# Reading a nanobody interface with a RelE/ParE family toxin

The starting design is a 114-residue nanobody that meets its target, a type II toxin-antitoxin system RelE/ParE family toxin from Actinomycetes, with all three CDR loops.

Target: MYRDWVWWPNDPGRRSRALEEFKDLPKPVRGELLALIRRFLQGESRFKDVKDLGGGIKEIRHRAGNNHYRVLFFIEGEVCVGLTCFYKNQNKTERDDLERARSRRASYG

Starting nanobody: QVQLVESGGGLVQVGGSLRLSCVVSGSTFSLLTIGWYRQAPGKRREMVADISSLGSTRYAGSVKGRFTISRDNAKKTSYLQMNNVKPEDTGVYYCRLGLRSRYWGQGTQVTVSS

The predicted pose of the binder on its target:
């Protein structure tokens, strides 16, 4: 069980690009992703909703019609850190999205 | 900008009750732990209670059974109900948003008198 979800870089005085990416998603999608985030914090995620991408990065997954939405994040103690949010018209995370998450994680803290 | 405003502090008699409030603006309150800390003169700031985004609570041993933390996500507010107060509860009470953040309120004074 985790206690907090923050959006990278979680730094007072800096813009959170991760939060902006989340806010750019359609409102119904944001609601569904928040529900999935809350479920993950409870340790109650379903197998299909979260994927381990390696290197400590995990992916929350949501599909609305033909659109696939992703939130990439990592865990530090009791805190989950949302690194990036995006949509795809296919069911697979691209290399560029994963590299963005890895770059943001490396700069975290 | 994240802001936290505490209220409800004041003078209270030993054995009495007091309710503190913390209103938060400018954040994704519903995903963050919110906590209450206190600092007595000459002592370091100590955790009193916190409550996770999902309602899971933790309490310092010295207040367990006497204090109750709660939250209202729609109002972005946390409450600390202080019952059966003791002189040792005197201090400045601060709310904090997030376990790793530096978002603190300005504090509200609680003074327990006999």
């Amino acid at each position: 069980m985790y206690r907090d979800w923050v959006w990278w870089p979680n730094d007072p005085g800096r813009r959170s690009r991760a939060l902006e990416e989340f806010k750019d998603l359609p409102k119904p999608v944001r609601g569904e992703l928040l529900a999935l985030i809350r479920r993950f914090l409870q340790g109650e995620s379903r197998f299909k909703d979260v994927k381990d991408l390696g290197g400590g990065i995990k992916e929350i997954r949501h599909r609305a019609g033909n659109n696939h939405y992703r939130v990439l994040f990592f865990i530090e103690g009791e805190v989950c850190v949302g690194l990036t949010c995006f949509y795809k018209n296919q069911n697979k995370t691209e290399r560029d999205d994963l590299e963005r998450a890895r770059s943001r994680r490396a700069s975290y803290g | 900008q994240v802001q936290l405003v505490e209220s409800g502090g004041g003078l209270v008699q030993v054995g009495g009750s007091l309710r503190l409030s913390c209103v938060v603006s400018g954040s994704t309150f519903s995903l963050l732990t919110i906590g209450w800390y206190r600092q007595a003169p000459g002592k370091r700031r100590e955790m009193v209670a916190d409550i996770s985004s999902l309602g899971s609570t933790r309490y310092a041993g010295s207040v367990k059974g006497r204090f109750t933390i709660s939250r209202d996500n729609a109002k972005k507010t946390s409450y600390l109900q202080m019952n059966n107060v003791k002189p040792e509860d005197t201090g400045v009470y601060y709310c904090r948003l997030g376990l790793r953040s530096r978002y603190w309120g300005q504090g509200t004074q609680v003074t327990v008198s006999s």

Numbering runs sequentially along each chain, with no antibody scheme. Every structure and binding change here is a computational prediction, not an observation.

In CDR1, binder L31 pairs its backbone with the target's strand residue W5, while S30 hydrogen-bonds to target R38 and T33 to target R3 and D4. In CDR2, D50, S52, S56 and R58 gather around target R3, and L54 rests on the helix bearing R38. In CDR3, L99 lies against target R3, D4, E78 and V79, and Y103 against target P12.

Swaps are always in the binder. Each mutant is compared with the parent sequence, the best design so far.

## S30G and L99Q

This mutant is predicted to bind more weakly. In the parent sequence, S30 hydrogen-bonds to target R38 and L99 packs beside target V79. Glycine loses the hydroxyl and glutamine makes a greasy contact polar, so either could be responsible. The model cannot place the mutant reliably.

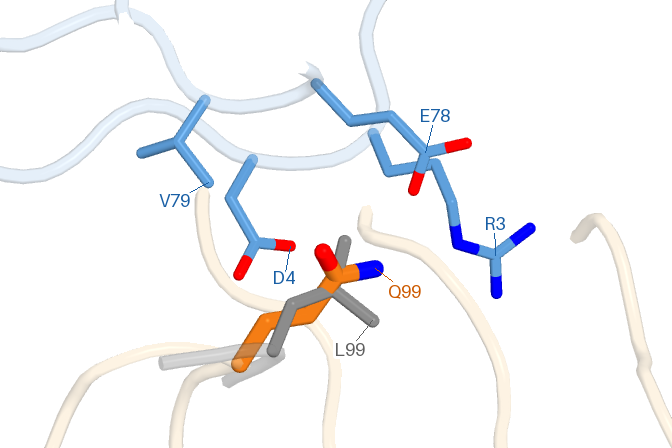
L99Q near target R3, D4, E78 and V79, with the old side chain gray, the new one orange and target residues blue. In every panel, a dashed line is a polar contact in that particular model; the text goes by what most predictions agree on, which may be fewer bonds.

## L31V and R100F

The calculation strongly disfavors this pair. Valine has less reach than L31, which packs against target W5, L34 and R38, and phenylalanine cannot replace R100's salt bridge to target E76. With no dependable pose, both explanations remain inferences.

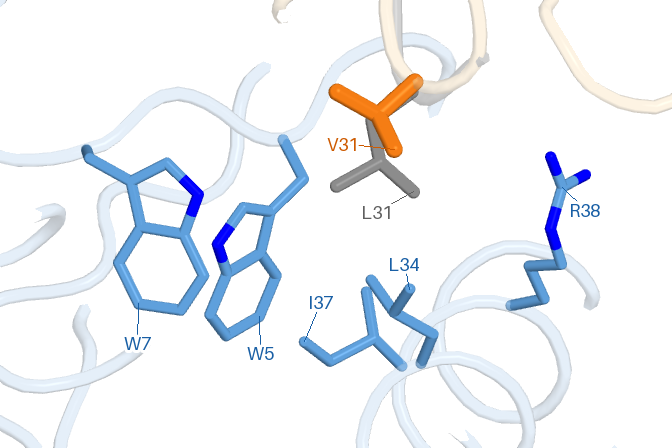
L31V, overlaid on the parent pose, near target W5, W7, L34, I37 and R38.

## R58E and L99H

By the model, this mutant is much less likely to bind. Glutamate might relieve the repulsion between R58 and target R3, but it would turn a salt bridge with target E78 into a meeting of like charges. Histidine also puts a polar ring in L99's place. The new contacts are uncertain.

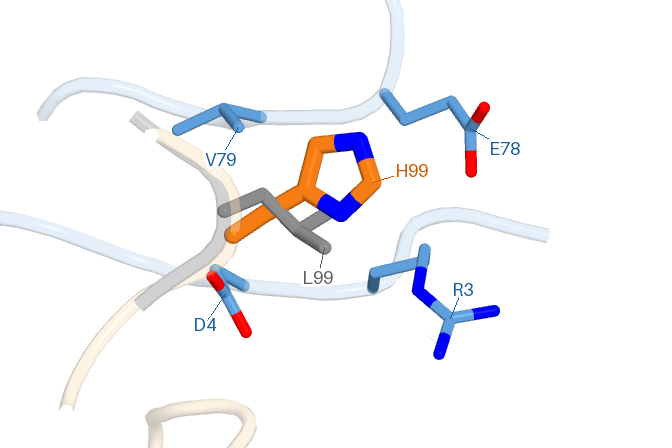
L99H beside target R3, D4, E78 and V79.

## S30A and L31I

Together these swaps are predicted to destabilize the complex. Alanine lacks the hydroxyl S30 offers target R38, and isoleucine branches closer to the backbone than leucine, perhaps fitting poorly against target W5. No trustworthy pose emerges to test either idea.

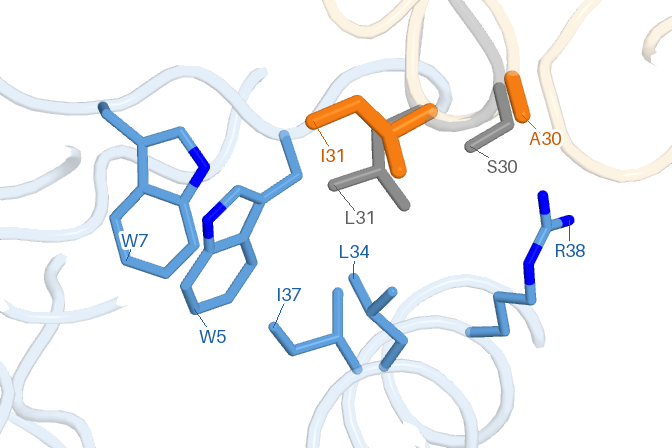
L31I and S30A, overlaid on the parent pose, near target W5, W7, L34, I37 and R38.

## D50E and L99Y

Weaker binding is predicted here. Glutamate keeps the charge with which D50 pairs with target R3 but is longer, and tyrosine may crowd L99's site. The pose is unresolved. Every replacement of L99 has fared poorly, though always alongside another swap.

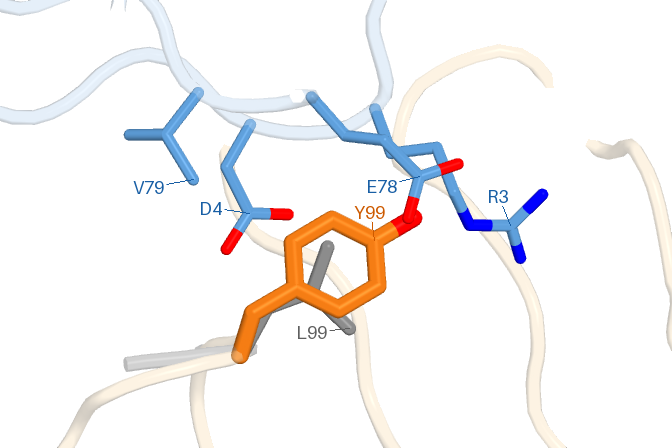
L99Y, overlaid on the parent pose, near target R3, D4, E78 and V79.

## L32F and Y103L

The mutant is about as likely to bind as the parent sequence, by the model, and is not kept. It adopts a different pose. L32 lay against target D4, whereas F32 lies on the loop at N10, D11 and P12. Y103's packing on target P12 gives way to L103 grazing G13. Gain and loss may cancel.

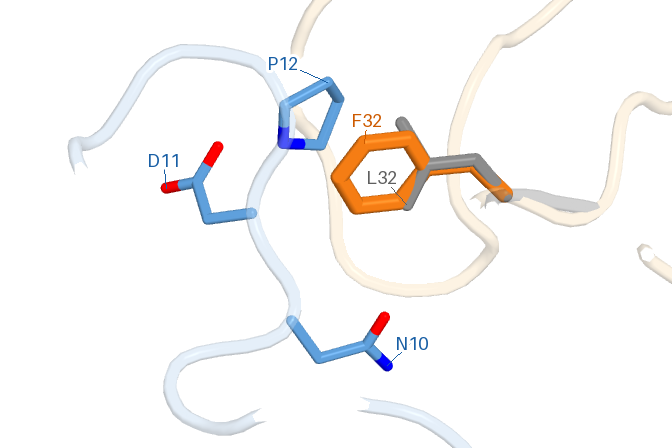
L32F near target N10, D11 and P12, with the old binder overlaid on the new pose.

## L54D and R58Y

The calculation disfavors this combination. Aspartate puts a charge where L54 packs against target R38, L41 and Q42, and tyrosine gives up R58's salt bridge to target E78. The docking is uncertain, but a nearby arginine evidently does not guarantee that an acid will help.

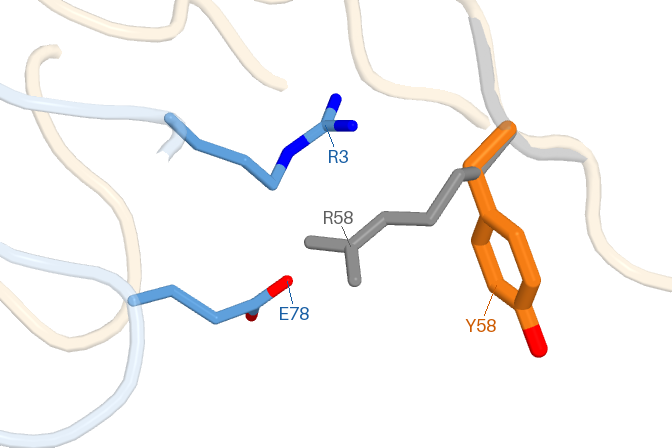
R58Y, overlaid on the parent pose, near target R3 and E78.

## T28N and L31Y

This mutant is predicted to bind more tightly and becomes the parent sequence. T28 only brushed target W7 and L19, whereas N28 packs on L19 and hydrogen-bonds to K23. Y31 leaves leucine's site, including the backbone pairing with target W5, to lie against W7, L19 and K23. A broad ring plausibly suits leucine and the hydrocarbon stem of lysine.

The pose shifts as well. Binder S30 lets go of target R38 and L32 leaves D4, while L32, L97 and S101 settle on target P12. The gain belongs to the whole rearrangement.

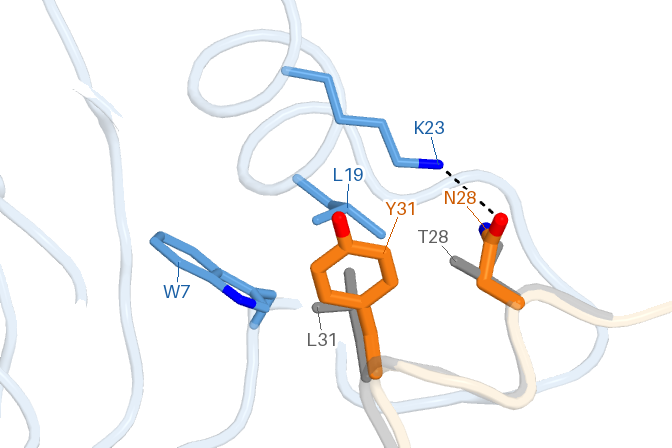
L31Y and T28N near target W7, L19 and K23, with the old binder overlaid on the new pose.

## R100W and Y103F

A large loss of binding strength is predicted. W100 gives up the salt bridge to target E76 and hardly reaches N10 and Y108. F103 still packs on target P12 and G13 but lacks the hydrogen bond tyrosine now makes to D11. These polar losses seem to outweigh a new contact between binder Y31 and target F22.

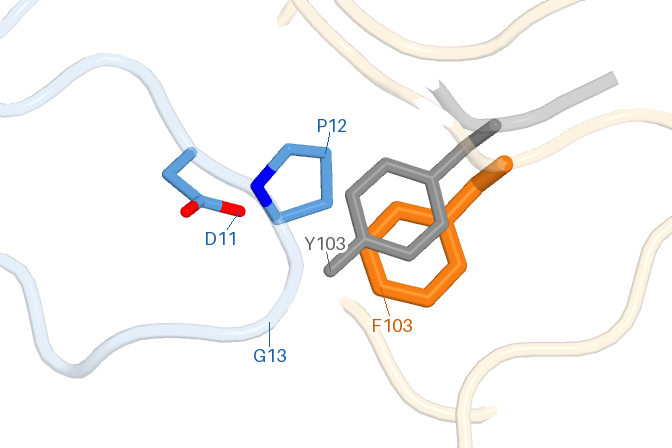
Y103F beside target D11, P12 and G13.

## S53L and L54F

The calculation favors this mutant, and both swaps are carried forward. In the shifted pose L54 packed only on target R38, but F54 spreads across L34, I37, R38 and L41, a largely hydrophobic helix face. L53, like the serine, remains at the fringe, so the ring is the likelier contributor, though it is not tested alone.

Elsewhere, binder Y31 trades target W7 for F22, L99 gains target V6, and Y103 hydrogen-bonds to the backbone of target G13.

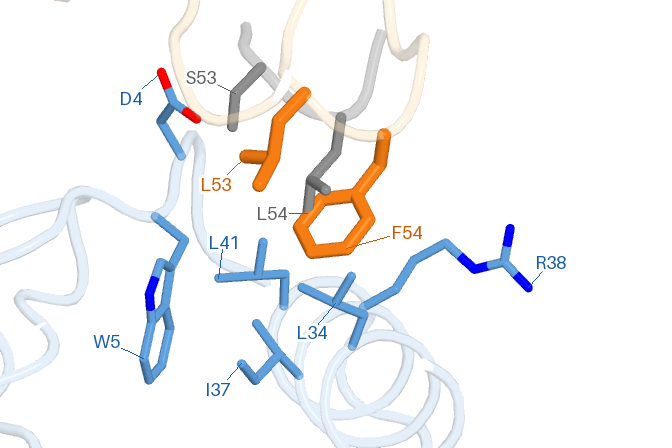
L54F and S53L among target D4, W5, L34, I37, R38 and L41.

## F54V and L97F

These swaps are predicted to destabilize the complex severely. Valine is probably too short to span the helix from target L34 to L41, and phenylalanine may overfill L97's place against target P12. The model finds no convincing arrangement. The parent sequence stands.

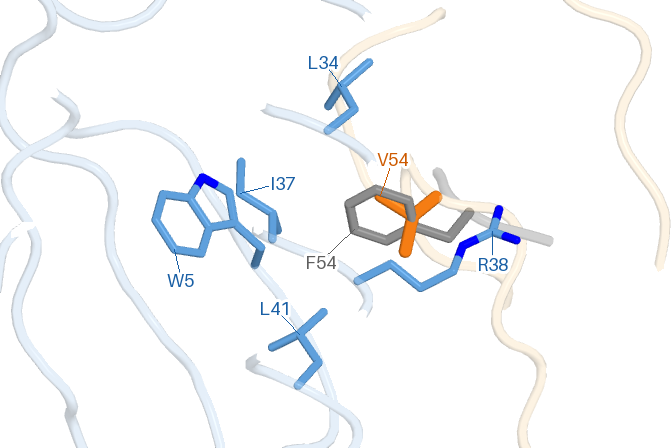
F54V near target W5, L34, I37, R38 and L41.

## T33R and S52T

By the model, this mutant is more likely to bind, and it takes over as the parent sequence. T33's hydrogen bond to target D4 becomes a salt bridge with added packing from R33. Where S52 skimmed D4, T52 packs against target R3, and binder S56 regains a backbone hydrogen bond to R3. These gains apparently outweigh bringing R33 near the positive R3.

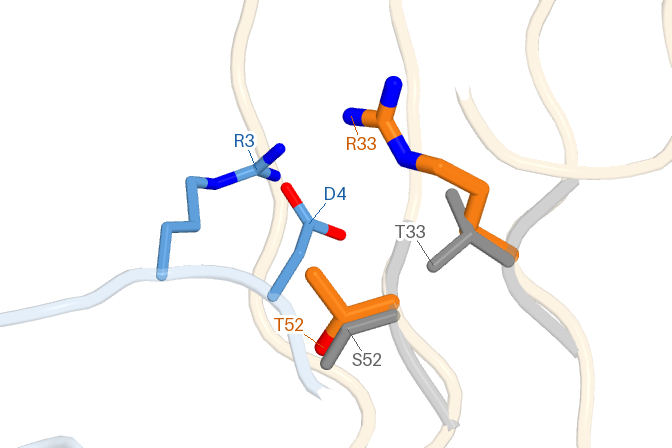
T33R and S52T beside target R3 and D4.

## G26F and F54Y

Much weaker binding is predicted for this pair. F26 packs on target P12, which glycine scarcely reached. Y54 keeps target I37, R38 and L41 but exchanges packing on L34 for a hydrogen bond to its backbone.

The local contacts do not explain so large a drop, and the cost may lie elsewhere. Although binder T52 gains target D4, L99 loses D4 and V6, and Y103 loses its hydrogen bond to D11.

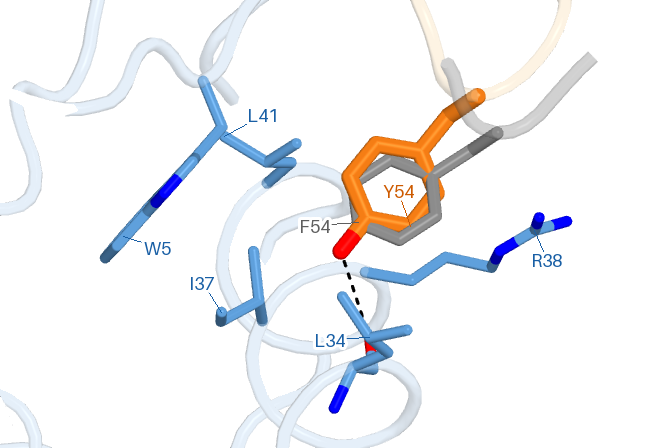
F54Y near target W5, L34, I37, R38 and L41.

## F54L and R102M

This mutant is heavily disfavored by the calculation. Leucine offers the target helix less surface than F54, and uncharged methionine cannot keep R102's salt bridge to target D11. No reliable pose is found, and the two effects cannot be separated.

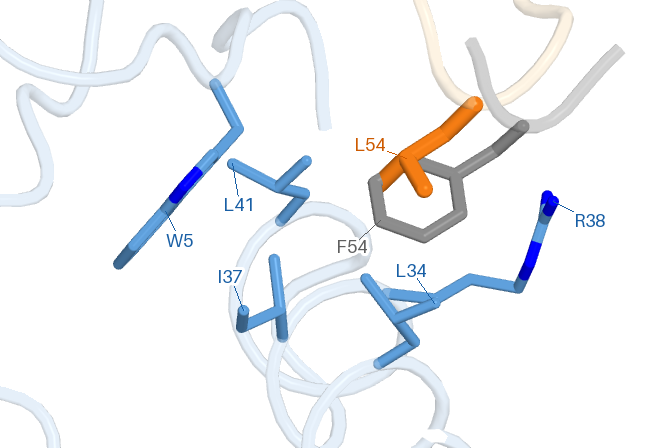
F54L near target W5, L34, I37, R38 and L41.

## Y31L and F54L

Restoring both original leucines makes binding far less likely, by the model. It removes the ring lying on target L19, F22 and K23 and the one lying on L34, I37, R38 and L41. The mutant's placement is uncertain, but the result suggests the parent sequence depends on at least one of them.

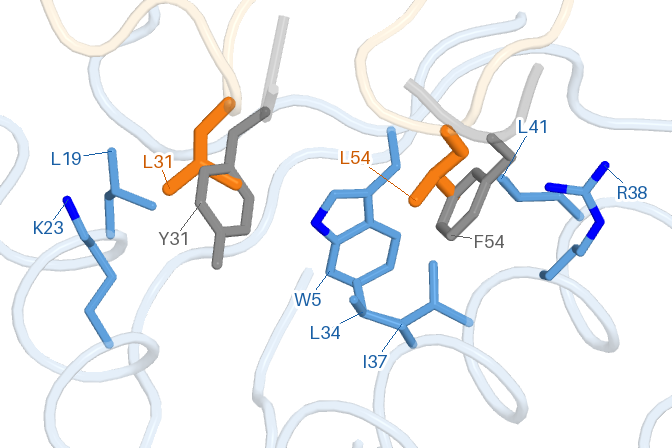
F54L and Y31L among target W5, L19, K23, L34, I37, R38 and L41.

## L53E and Y103F

The predicted complex is greatly destabilized. L53 only grazes target W5, though a charge there could still be costly. Phenylalanine removes the hydroxyl from Y103, which hydrogen-bonds to target D11 and the G13 backbone. There is no credible pose, but both mutants containing Y103F fare badly, which points tentatively to that hydroxyl.

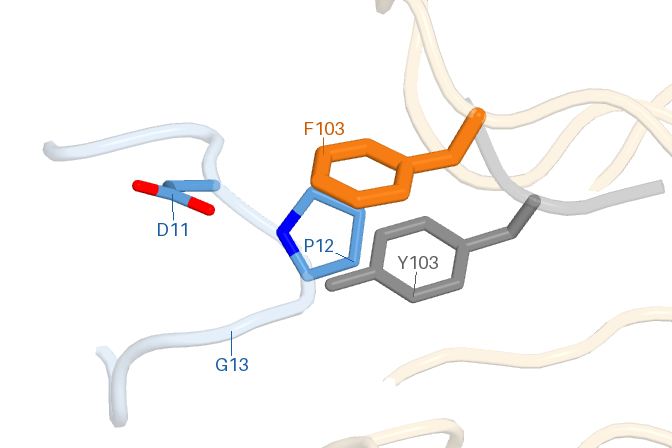
Y103F next to target D11, P12 and G13.

## G26N and Y103R

This mutant is predicted to bind far more weakly. N26, like glycine, makes only glancing contact with target P12. Arginine might seem a good partner for target D11, yet R103 merely brushes G13, losing tyrosine's packing and hydrogen bonds. Binder L32 also leaves target P12, and T52 and S56 leave R3. New packing by T52 on target D4 and R100 on N10 appears not to compensate.

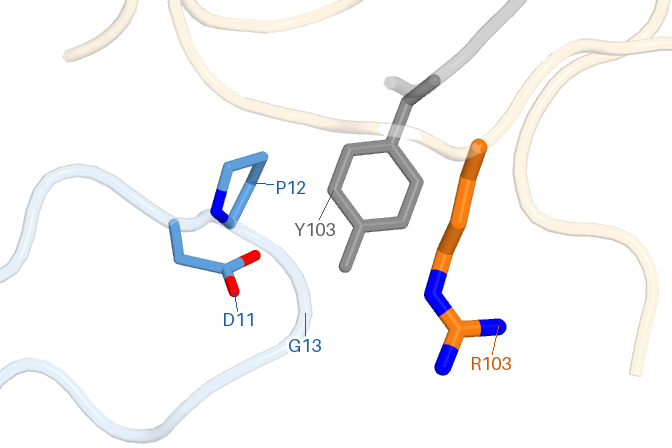
Y103R near target D11, P12 and G13.

## The resulting design

The best design overall is the T33R and S52T mutant, which also carries T28N, L31Y, S53L and L54F. It is predicted to bind far more tightly than the starting design, with a confidently modelled interface.

Final nanobody: QVQLVESGGGLVQVGGSLRLSCVVSGSNFSYLRIGWYRQAPGKRREMVADITLFGSTRYAGSVKGRFTISRDNAKKTSYLQMNNVKPEDTGVYYCRLGLRSRYWGQGTQVTVSS

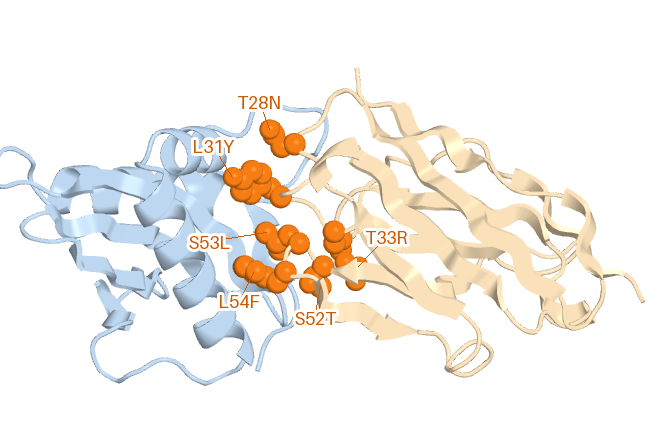
The whole final complex, with the target pale blue, the binder pale orange and side chains that differ from the start as orange spheres.

## What this target wants from a binder

The predictions favor aromatic rings on two helical patches: binder Y31 on target L19, F22 and K23, supported by a small polar N28, and binder F54 on target L34, I37, R38 and L41.

Around target R3 and D4, they favor complementary charges, with binder D50 facing R3 and R33 facing D4. Binder T52 adds packing and S56 a backbone hydrogen bond, while a hydrophobic L99 covers target D4, V6 and V79.

At the target loop from D11 to G13, the favored design surrounds P12 with binder L32, L97, S101 and Y103. It meets D11 with a positive R102 and a hydrogen bond from Y103.

The calculations argue against smaller or more polar residues at binder position 54, polar or bulkier ones at 99, and, in this pose, giving up tyrosine at 31 or 103. Removing an arginine that pairs with a target acid also accompanies poorer predictions. Because every swap comes with a partner, these preferences are inferences, best supported where several mutants agree.